Side-chain requirements of a minibinder against a TetR family regulator

A surface that mixes leucines and methionines with arginines poses a double chemical problem: a partner must displace water from hydrocarbon without leaving the nearby charges stranded. The site studied here was such a surface, formed mainly by helices of the TetR family transcriptional regulator C-terminal domain-containing protein from Mycobacteroides abscessus.

The target sequence was: MAAAFGQWQSLLADGLIRMQDRGHLDPHEDPQRLAAAVLATLQGGMLMGRATMDITVLRDSLEMALDSIRRALRD

The starting design, a minibinder of 86 residues, was: PSEAALAPLLLLAAGGPQLSEEEQEKVEEAQEIYQEAQEESEELSEEEKRAKAEEVADIINEVLGDEFGISREELVEGVKELIEEA

All structures and outcomes were computed predictions, and none was measured in a laboratory. Each variant carried changes to the binder and was compared with the best design up to that point, called the template.

The first variant combined Leu6Met, Gln18Arg and Gln38Phe. In the binder, Leu6 of the first helix lay against target Met19, Leu66 and Ile69, while Gln38 of the second grazed target Arg18. Gln18, in the loop between them, touched target Met46 and Leu47 and made a backbone hydrogen bond to Arg50. When these changes were made, predicted binding went down. No reliable arrangement of the complex emerged, and the loss could not be assigned to any one change.

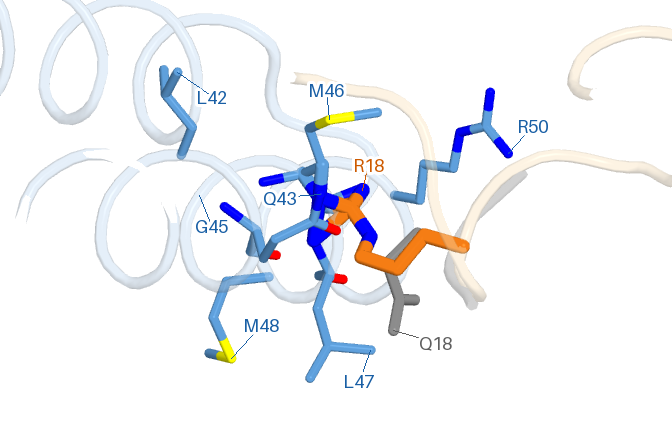
Gln18Arg near target Gln43, Met46, Leu47 and Arg50, with the old side chain in gray, the new one in orange and target residues in blue. Only one of the repeated predictions is pictured each time, with dashes for its possible hydrogen bonds; a bond that most other predictions lack is treated as absent in the text.

Gly15Lys altered a loop residue whose backbone was hydrogen-bonded to target Gln43. The computed result was a loss of binding relative to the template, and the binder could not be placed with certainty. Glycine allows close approaches and unusual backbone angles, either of which lysine may have prevented.

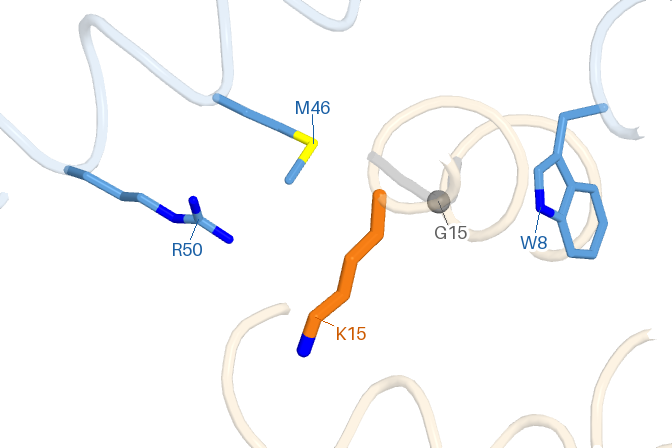
Gly15Lys with target Trp8, Met46 and Arg50.

Leu10Trp enlarged a first-helix residue that sat among target Leu12, Leu42, Leu62, Ala65, Leu66 and Ile69. According to the model, the change likely diminished binding. No dependable complex was obtained, perhaps because the rigid indole was too large for this aliphatic pocket.

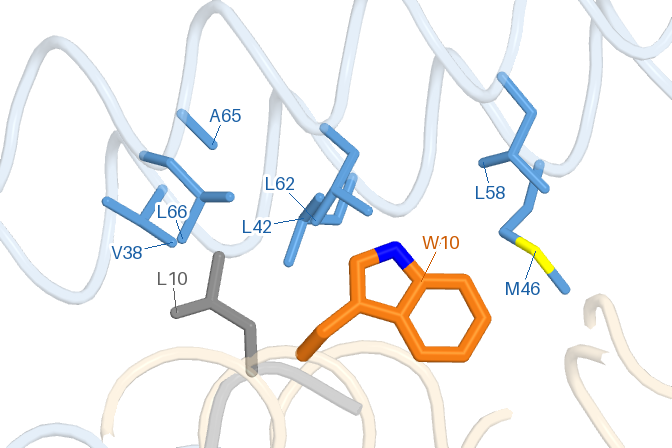
Leu10Trp among target Val38, Leu42, Leu62, Ala65 and Leu66.

Leu10Lys replaced the same leucine, in the same pocket, with a flexible, charged residue. Placed in the template, it seemed unfavorable to predicted binding. The binder again had no well-defined position, and the cost of burying an amine without a counter-charge was a plausible cause.

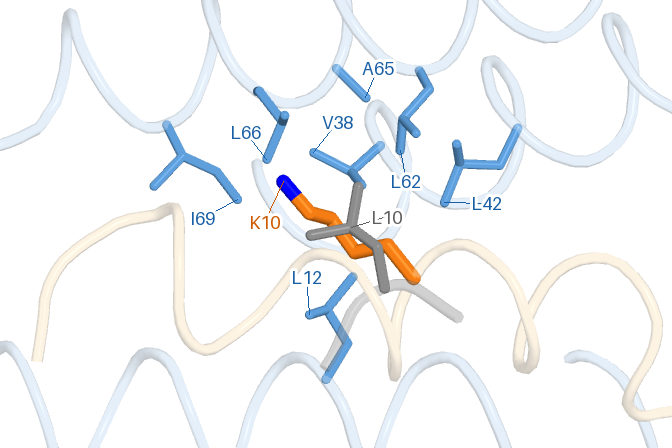
Leu10Lys among target Leu12, Leu42, Leu62, Leu66 and Ile69.

Leu10Ile revisited that pocket together with Glu85Asp, which shortened a residue of the binder's tail that made a backbone hydrogen bond to target Arg22. As far as predicted binding went, the pair was strongly beneficial, and both changes entered the template.

Ile10 kept target Leu42, Leu62, Leu66 and Ile69, gave up Leu12 and Ala65, and reached Val38. Asp85 formed a salt bridge with target Arg22. Elsewhere, binder Gln18 and Glu67 gained backbone hydrogen bonds to target Gln43 and Arg59, respectively, although some packing against target Phe5 and Arg70 disappeared. Isoleucine may have fitted the pocket better, and aspartate may have positioned its charge better, but their contributions could not be separated.

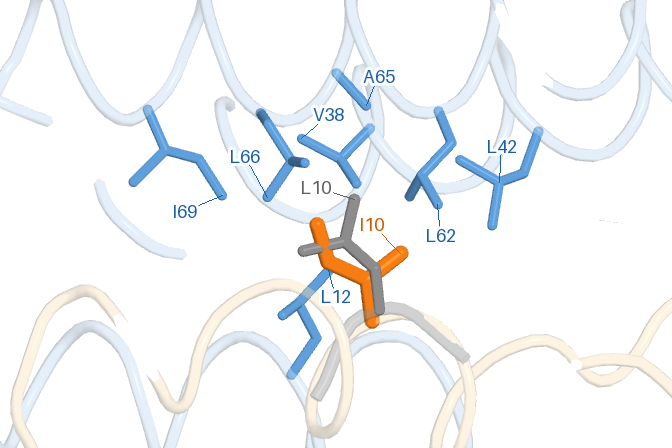
Leu10Ile among target Val38, Leu42, Leu62, Leu66 and Ile69.

Ala13Ser added a hydroxyl at the end of the first helix, where alanine rested on target Leu12. With this change, modelled binding went up, and the serine was retained. Ser13 still touched that leucine, while binder Ile10 regained target Ala65 and binder Asp85 added a backbone hydrogen bond to target Arg22. The hydroxyl had no evident partner, so a subtle reseating of the binder was only a tentative explanation.

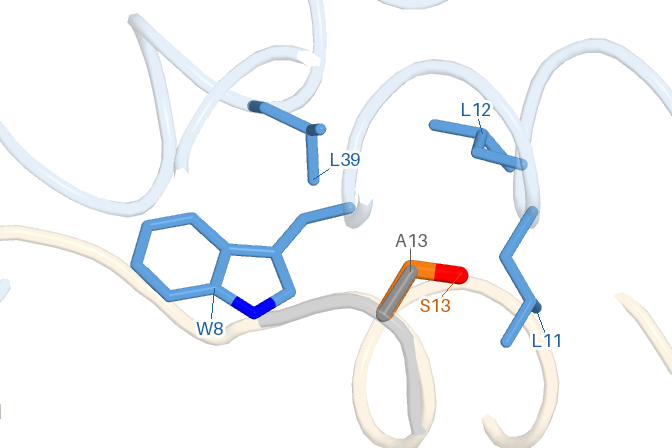
Ala13Ser with target Trp8, Leu11, Leu12 and Leu39.

Gln18Ala, Tyr34Phe and Asn61His were introduced together. Gln18 lay against target Gln43, Met46 and Leu47, with backbone hydrogen bonds to Gln43 and Arg50. Tyr34, in the second helix, touched target Leu11, and Asn61, in the third, had no persistent target contact. The result was a predicted gain over the template, and all three were carried forward.

Ala18 and Phe34 preserved their predecessors' contacts, His61 made no lasting ones, and binder Leu9 lost touch with target Gly15. These contacts did not explain the gain, though they suggested that the glutamine amide at binder position 18 was dispensable.

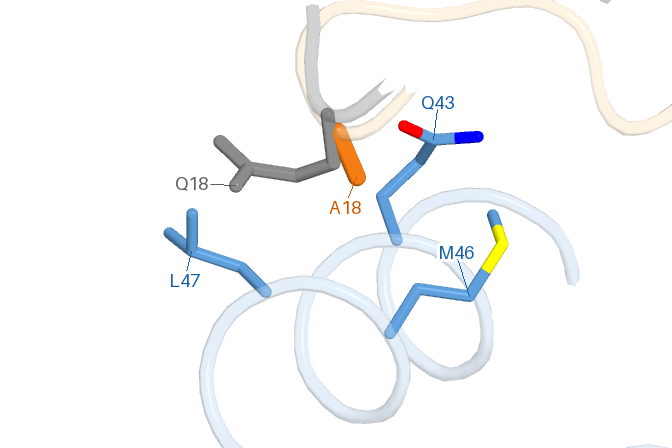
Gln18Ala beside target Gln43, Met46 and Leu47.

Val79Ser and Glu84Asp changed the fourth helix, where neither original residue consistently met the target. By the model's account, the pair likely diminished binding by a large margin. The new residues also stayed clear of the target, and an added contact between binder Gln35 and target Leu11 offered no explanation. The cause may have been internal, since serine removes hydrophobic bulk and aspartate supports a helix less well than glutamate.

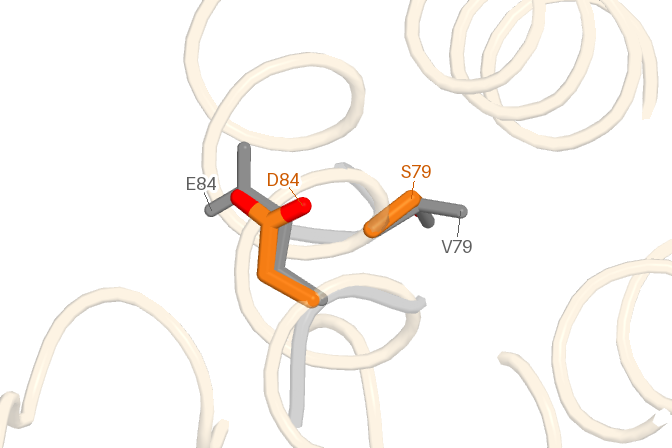
Val79Ser and Glu84Asp, with no target residue near enough to be drawn.

Ser13Trp, Ala14Tyr and Ala18Asn spanned the end of the first helix and the following loop. Ser13 touched target Leu12, Ala14 made a backbone hydrogen bond to target Gln43, and Ala18 engaged target Gln43, Met46, Leu47 and Arg50. In the template, the combination appeared highly unfavorable to computed binding. The model found no convincing way to seat the binder. The aromatic rings may have crowded a close backbone approach, although no change was tested alone.

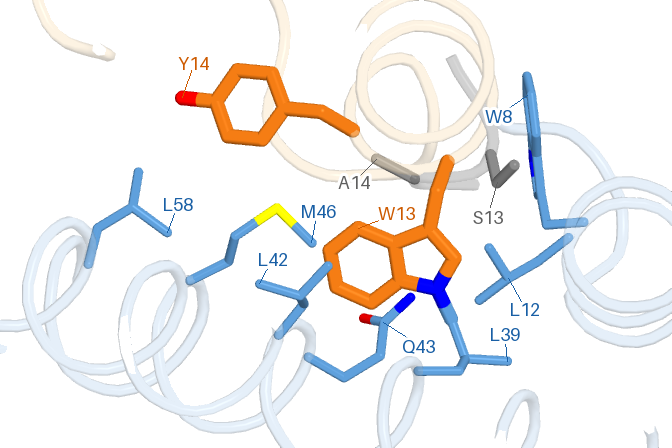
Ser13Trp and Ala14Tyr with target Trp8, Leu12, Leu39, Leu42 and Gln43.

Glu23Leu and Glu67Gln replaced acids of the second and third helices, each salt-bridged to target Arg50. Glu67 also touched target Leu58 and made a backbone hydrogen bond to Arg59. For predicted binding, the pair was severely detrimental.

Leu23 had no stable target contact, and Gln67 lay against target Ile55 and Leu58 without the former polar interactions. Among other shifts, binder Ile10 lost target Leu42 and binder Asp66 lost its backbone bond to target Arg59. Depriving target Arg50 of its counter-charges was the likeliest cause.

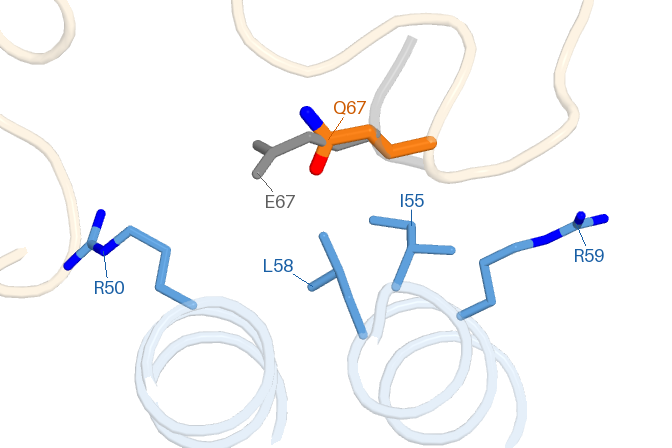
Glu67Gln with target Arg50, Ile55, Leu58 and Arg59.

Another variant combined Ala14Gly, Glu67Asn and Gly69Ile. Ala14 bonded through its backbone to target Gln43, Glu67 engaged target Arg50, Leu58 and Arg59, and Gly69, in the loop after the third helix, only brushed target Arg59. When these changes were made, expected binding fell sharply.

Gly14 kept the backbone bond, but Asn67 touched only target Ile55. Ile69 gained contacts with target Arg59, Leu62 and Glu63, while binder Ile10 and Phe68 both lost target Leu42. New peripheral packing apparently failed to offset the lost salt bridge and pocket contacts, though altered loop flexibility may also have mattered.

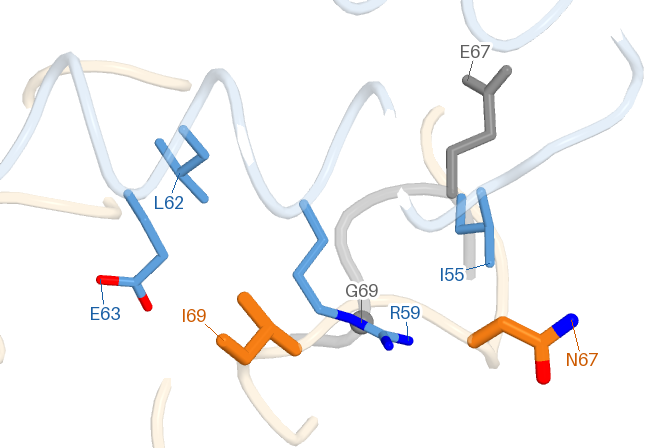
Glu67Asn and Gly69Ile near target Ile55, Arg59, Leu62 and Glu63, with the old binder superimposed on the new pose.

Ala86Val enlarged the binder's C-terminal residue, which made only glancing contact with target Arg18 and Arg22. The outcome was a gain in modelled binding, and this variant became the template. Val86 made a backbone hydrogen bond to target Arg22 as binder Asp85 lost its own, and binder Gln35 reached target Leu11. Valine may have biased the tail's conformation, but this exchange did not clearly account for the gain.

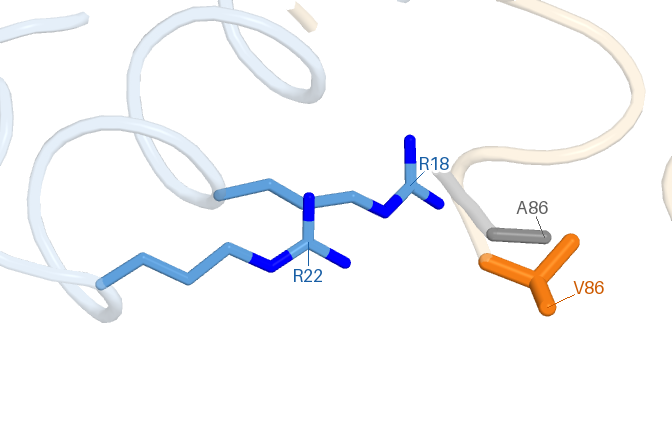
Ala86Val beside target Arg18 and Arg22.

Ala7Tyr replaced a first-helix alanine that rested against target Leu66. The model indicated that the change likely weakened binding greatly. Tyr7 met target Leu62 instead. Binder Ile10 lost target Ala65 and binder Gln35 lost target Leu11, although binder Glu67 gained target Ile55. The ring probably could not fit where the methyl group had been and shifted the helix.

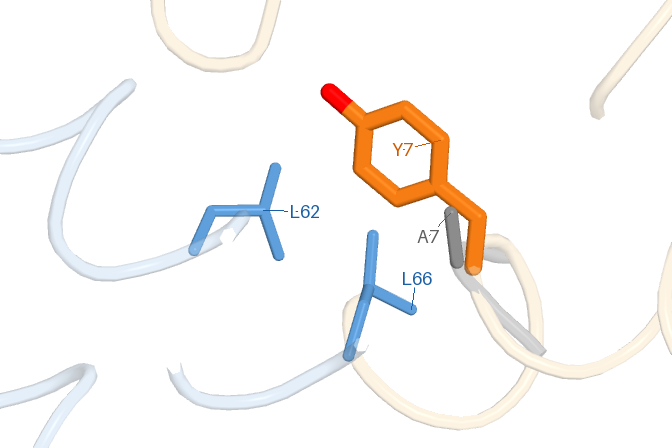
Ala7Tyr with target Leu62 and Leu66.

Leu11Glu changed a first-helix residue that only skimmed target Leu42. Set in the template, it seemed very unfavorable to predicted binding, and no trustworthy binding geometry remained. So light a contact hardly explained the loss. The leucine may have supported the binder's own fold, or the carboxylate may have been poorly tolerated beside a nonpolar surface.

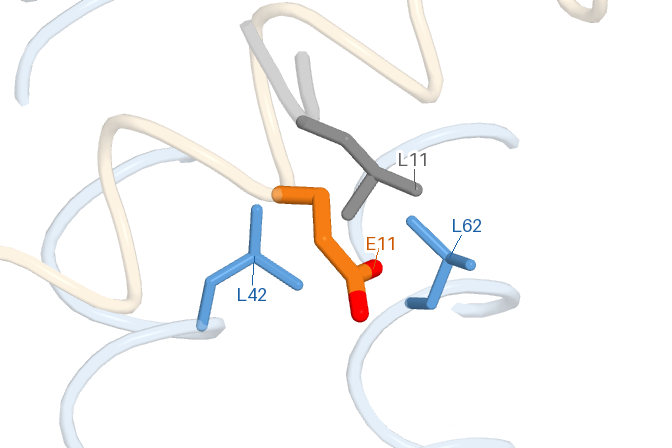
Leu11Glu with target Leu42 and Leu62.

Leu19Ala shortened a loop residue that lay on target Met46. In terms of computed binding, it was markedly detrimental. Ala19 scarcely reached target Gln43, Met46 and Arg50. Farther away, binder Glu3 shifted its packing from target Leu73 to Arg70, and binder Val86 lost its bond to target Arg22. Leucine's bulk had probably anchored the loop on the methionine.

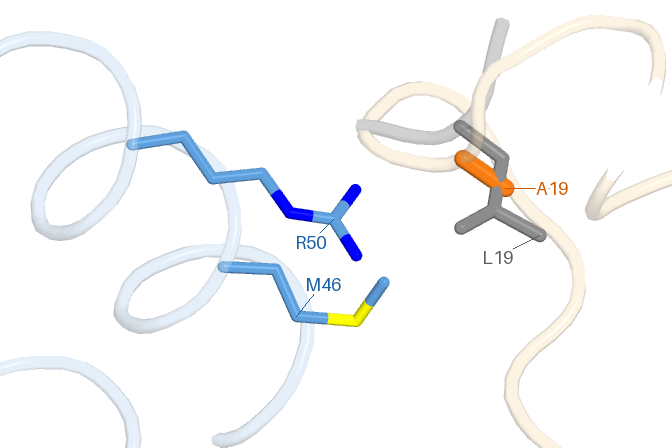
Leu19Ala beside target Met46 and Arg50.

Glu23Ile replaced the second-helix glutamate that paired with target Arg50. When this change was made, predicted binding dropped steeply. Ile23 found no regular partner on the target, and binder Glu67, though unchanged, also lost its salt bridge to that arginine. Binder Gln35 and Val86 lost contacts as well. Together with the variant containing Glu23Leu, this suggested that the acid helped to organize the interactions around target Arg50.

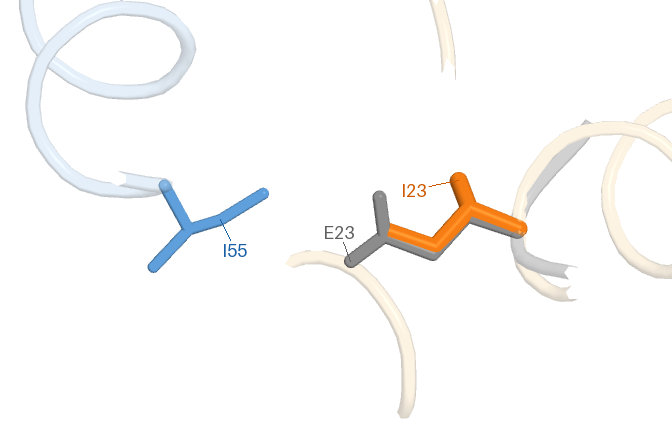
Glu23Ile with target Ile55, the old binder being superimposed on the new pose.

The best design overall was the template established by Ala86Val, which also carried Leu10Ile, Ala13Ser, Gln18Ala, Tyr34Phe, Asn61His and Glu85Asp. It was predicted to bind far better than the starting design, and its interface was modelled with confidence.

Its sequence was: PSEAALAPLILLSAGGPALSEEEQEKVEEAQEIFQEAQEESEELSEEEKRAKAEEVADIIHEVLGDEFGISREELVEGVKELIEDV

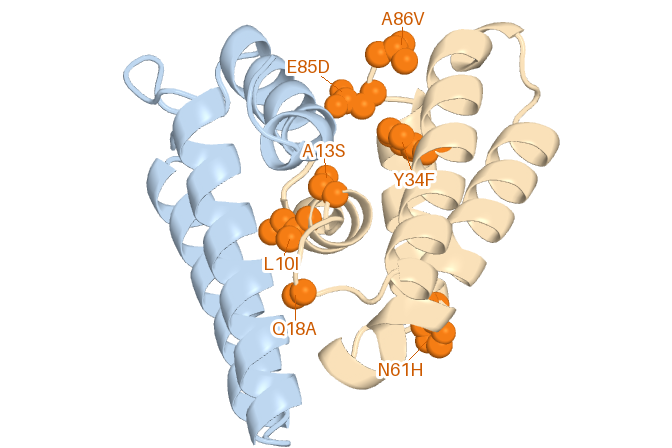
The final complex, with the target in pale blue, the binder in pale orange and side chains that differ from the start as orange spheres.

Taken together, the predictions favored a first helix presenting aliphatic side chains of matched size: Leu6 against target Met19 and Ile69, a small Ala7 against target Leu66, and Ile10 in the pocket lined by target Val38, Leu42 and Leu62. Binder Phe68 and Phe34 extended the nonpolar surface. Small residues at binder positions 13, 14, 15 and 18 appeared to let the loop backbone bond to target Gln43, while binder Leu19 supplied the bulk to cover target Met46. The favored designs also paired binder acids with target arginines, notably Glu23 and Glu67 with Arg50, along with Asp85 with Arg22 and Glu3 with Arg70, and valine was preferred to alanine at the binder's C terminus.

The predictions disfavored large aromatics at binder positions 7 and 10, lysine at 10 or 15, glutamate at 11, truncation of Leu19 and loss of the acid at 23. On the less direct evidence of combined changes, they also argued against bulky residues at 13 and 14, a neutral residue at 67, and changes that might loosen the fourth helix, even where it did not touch the target.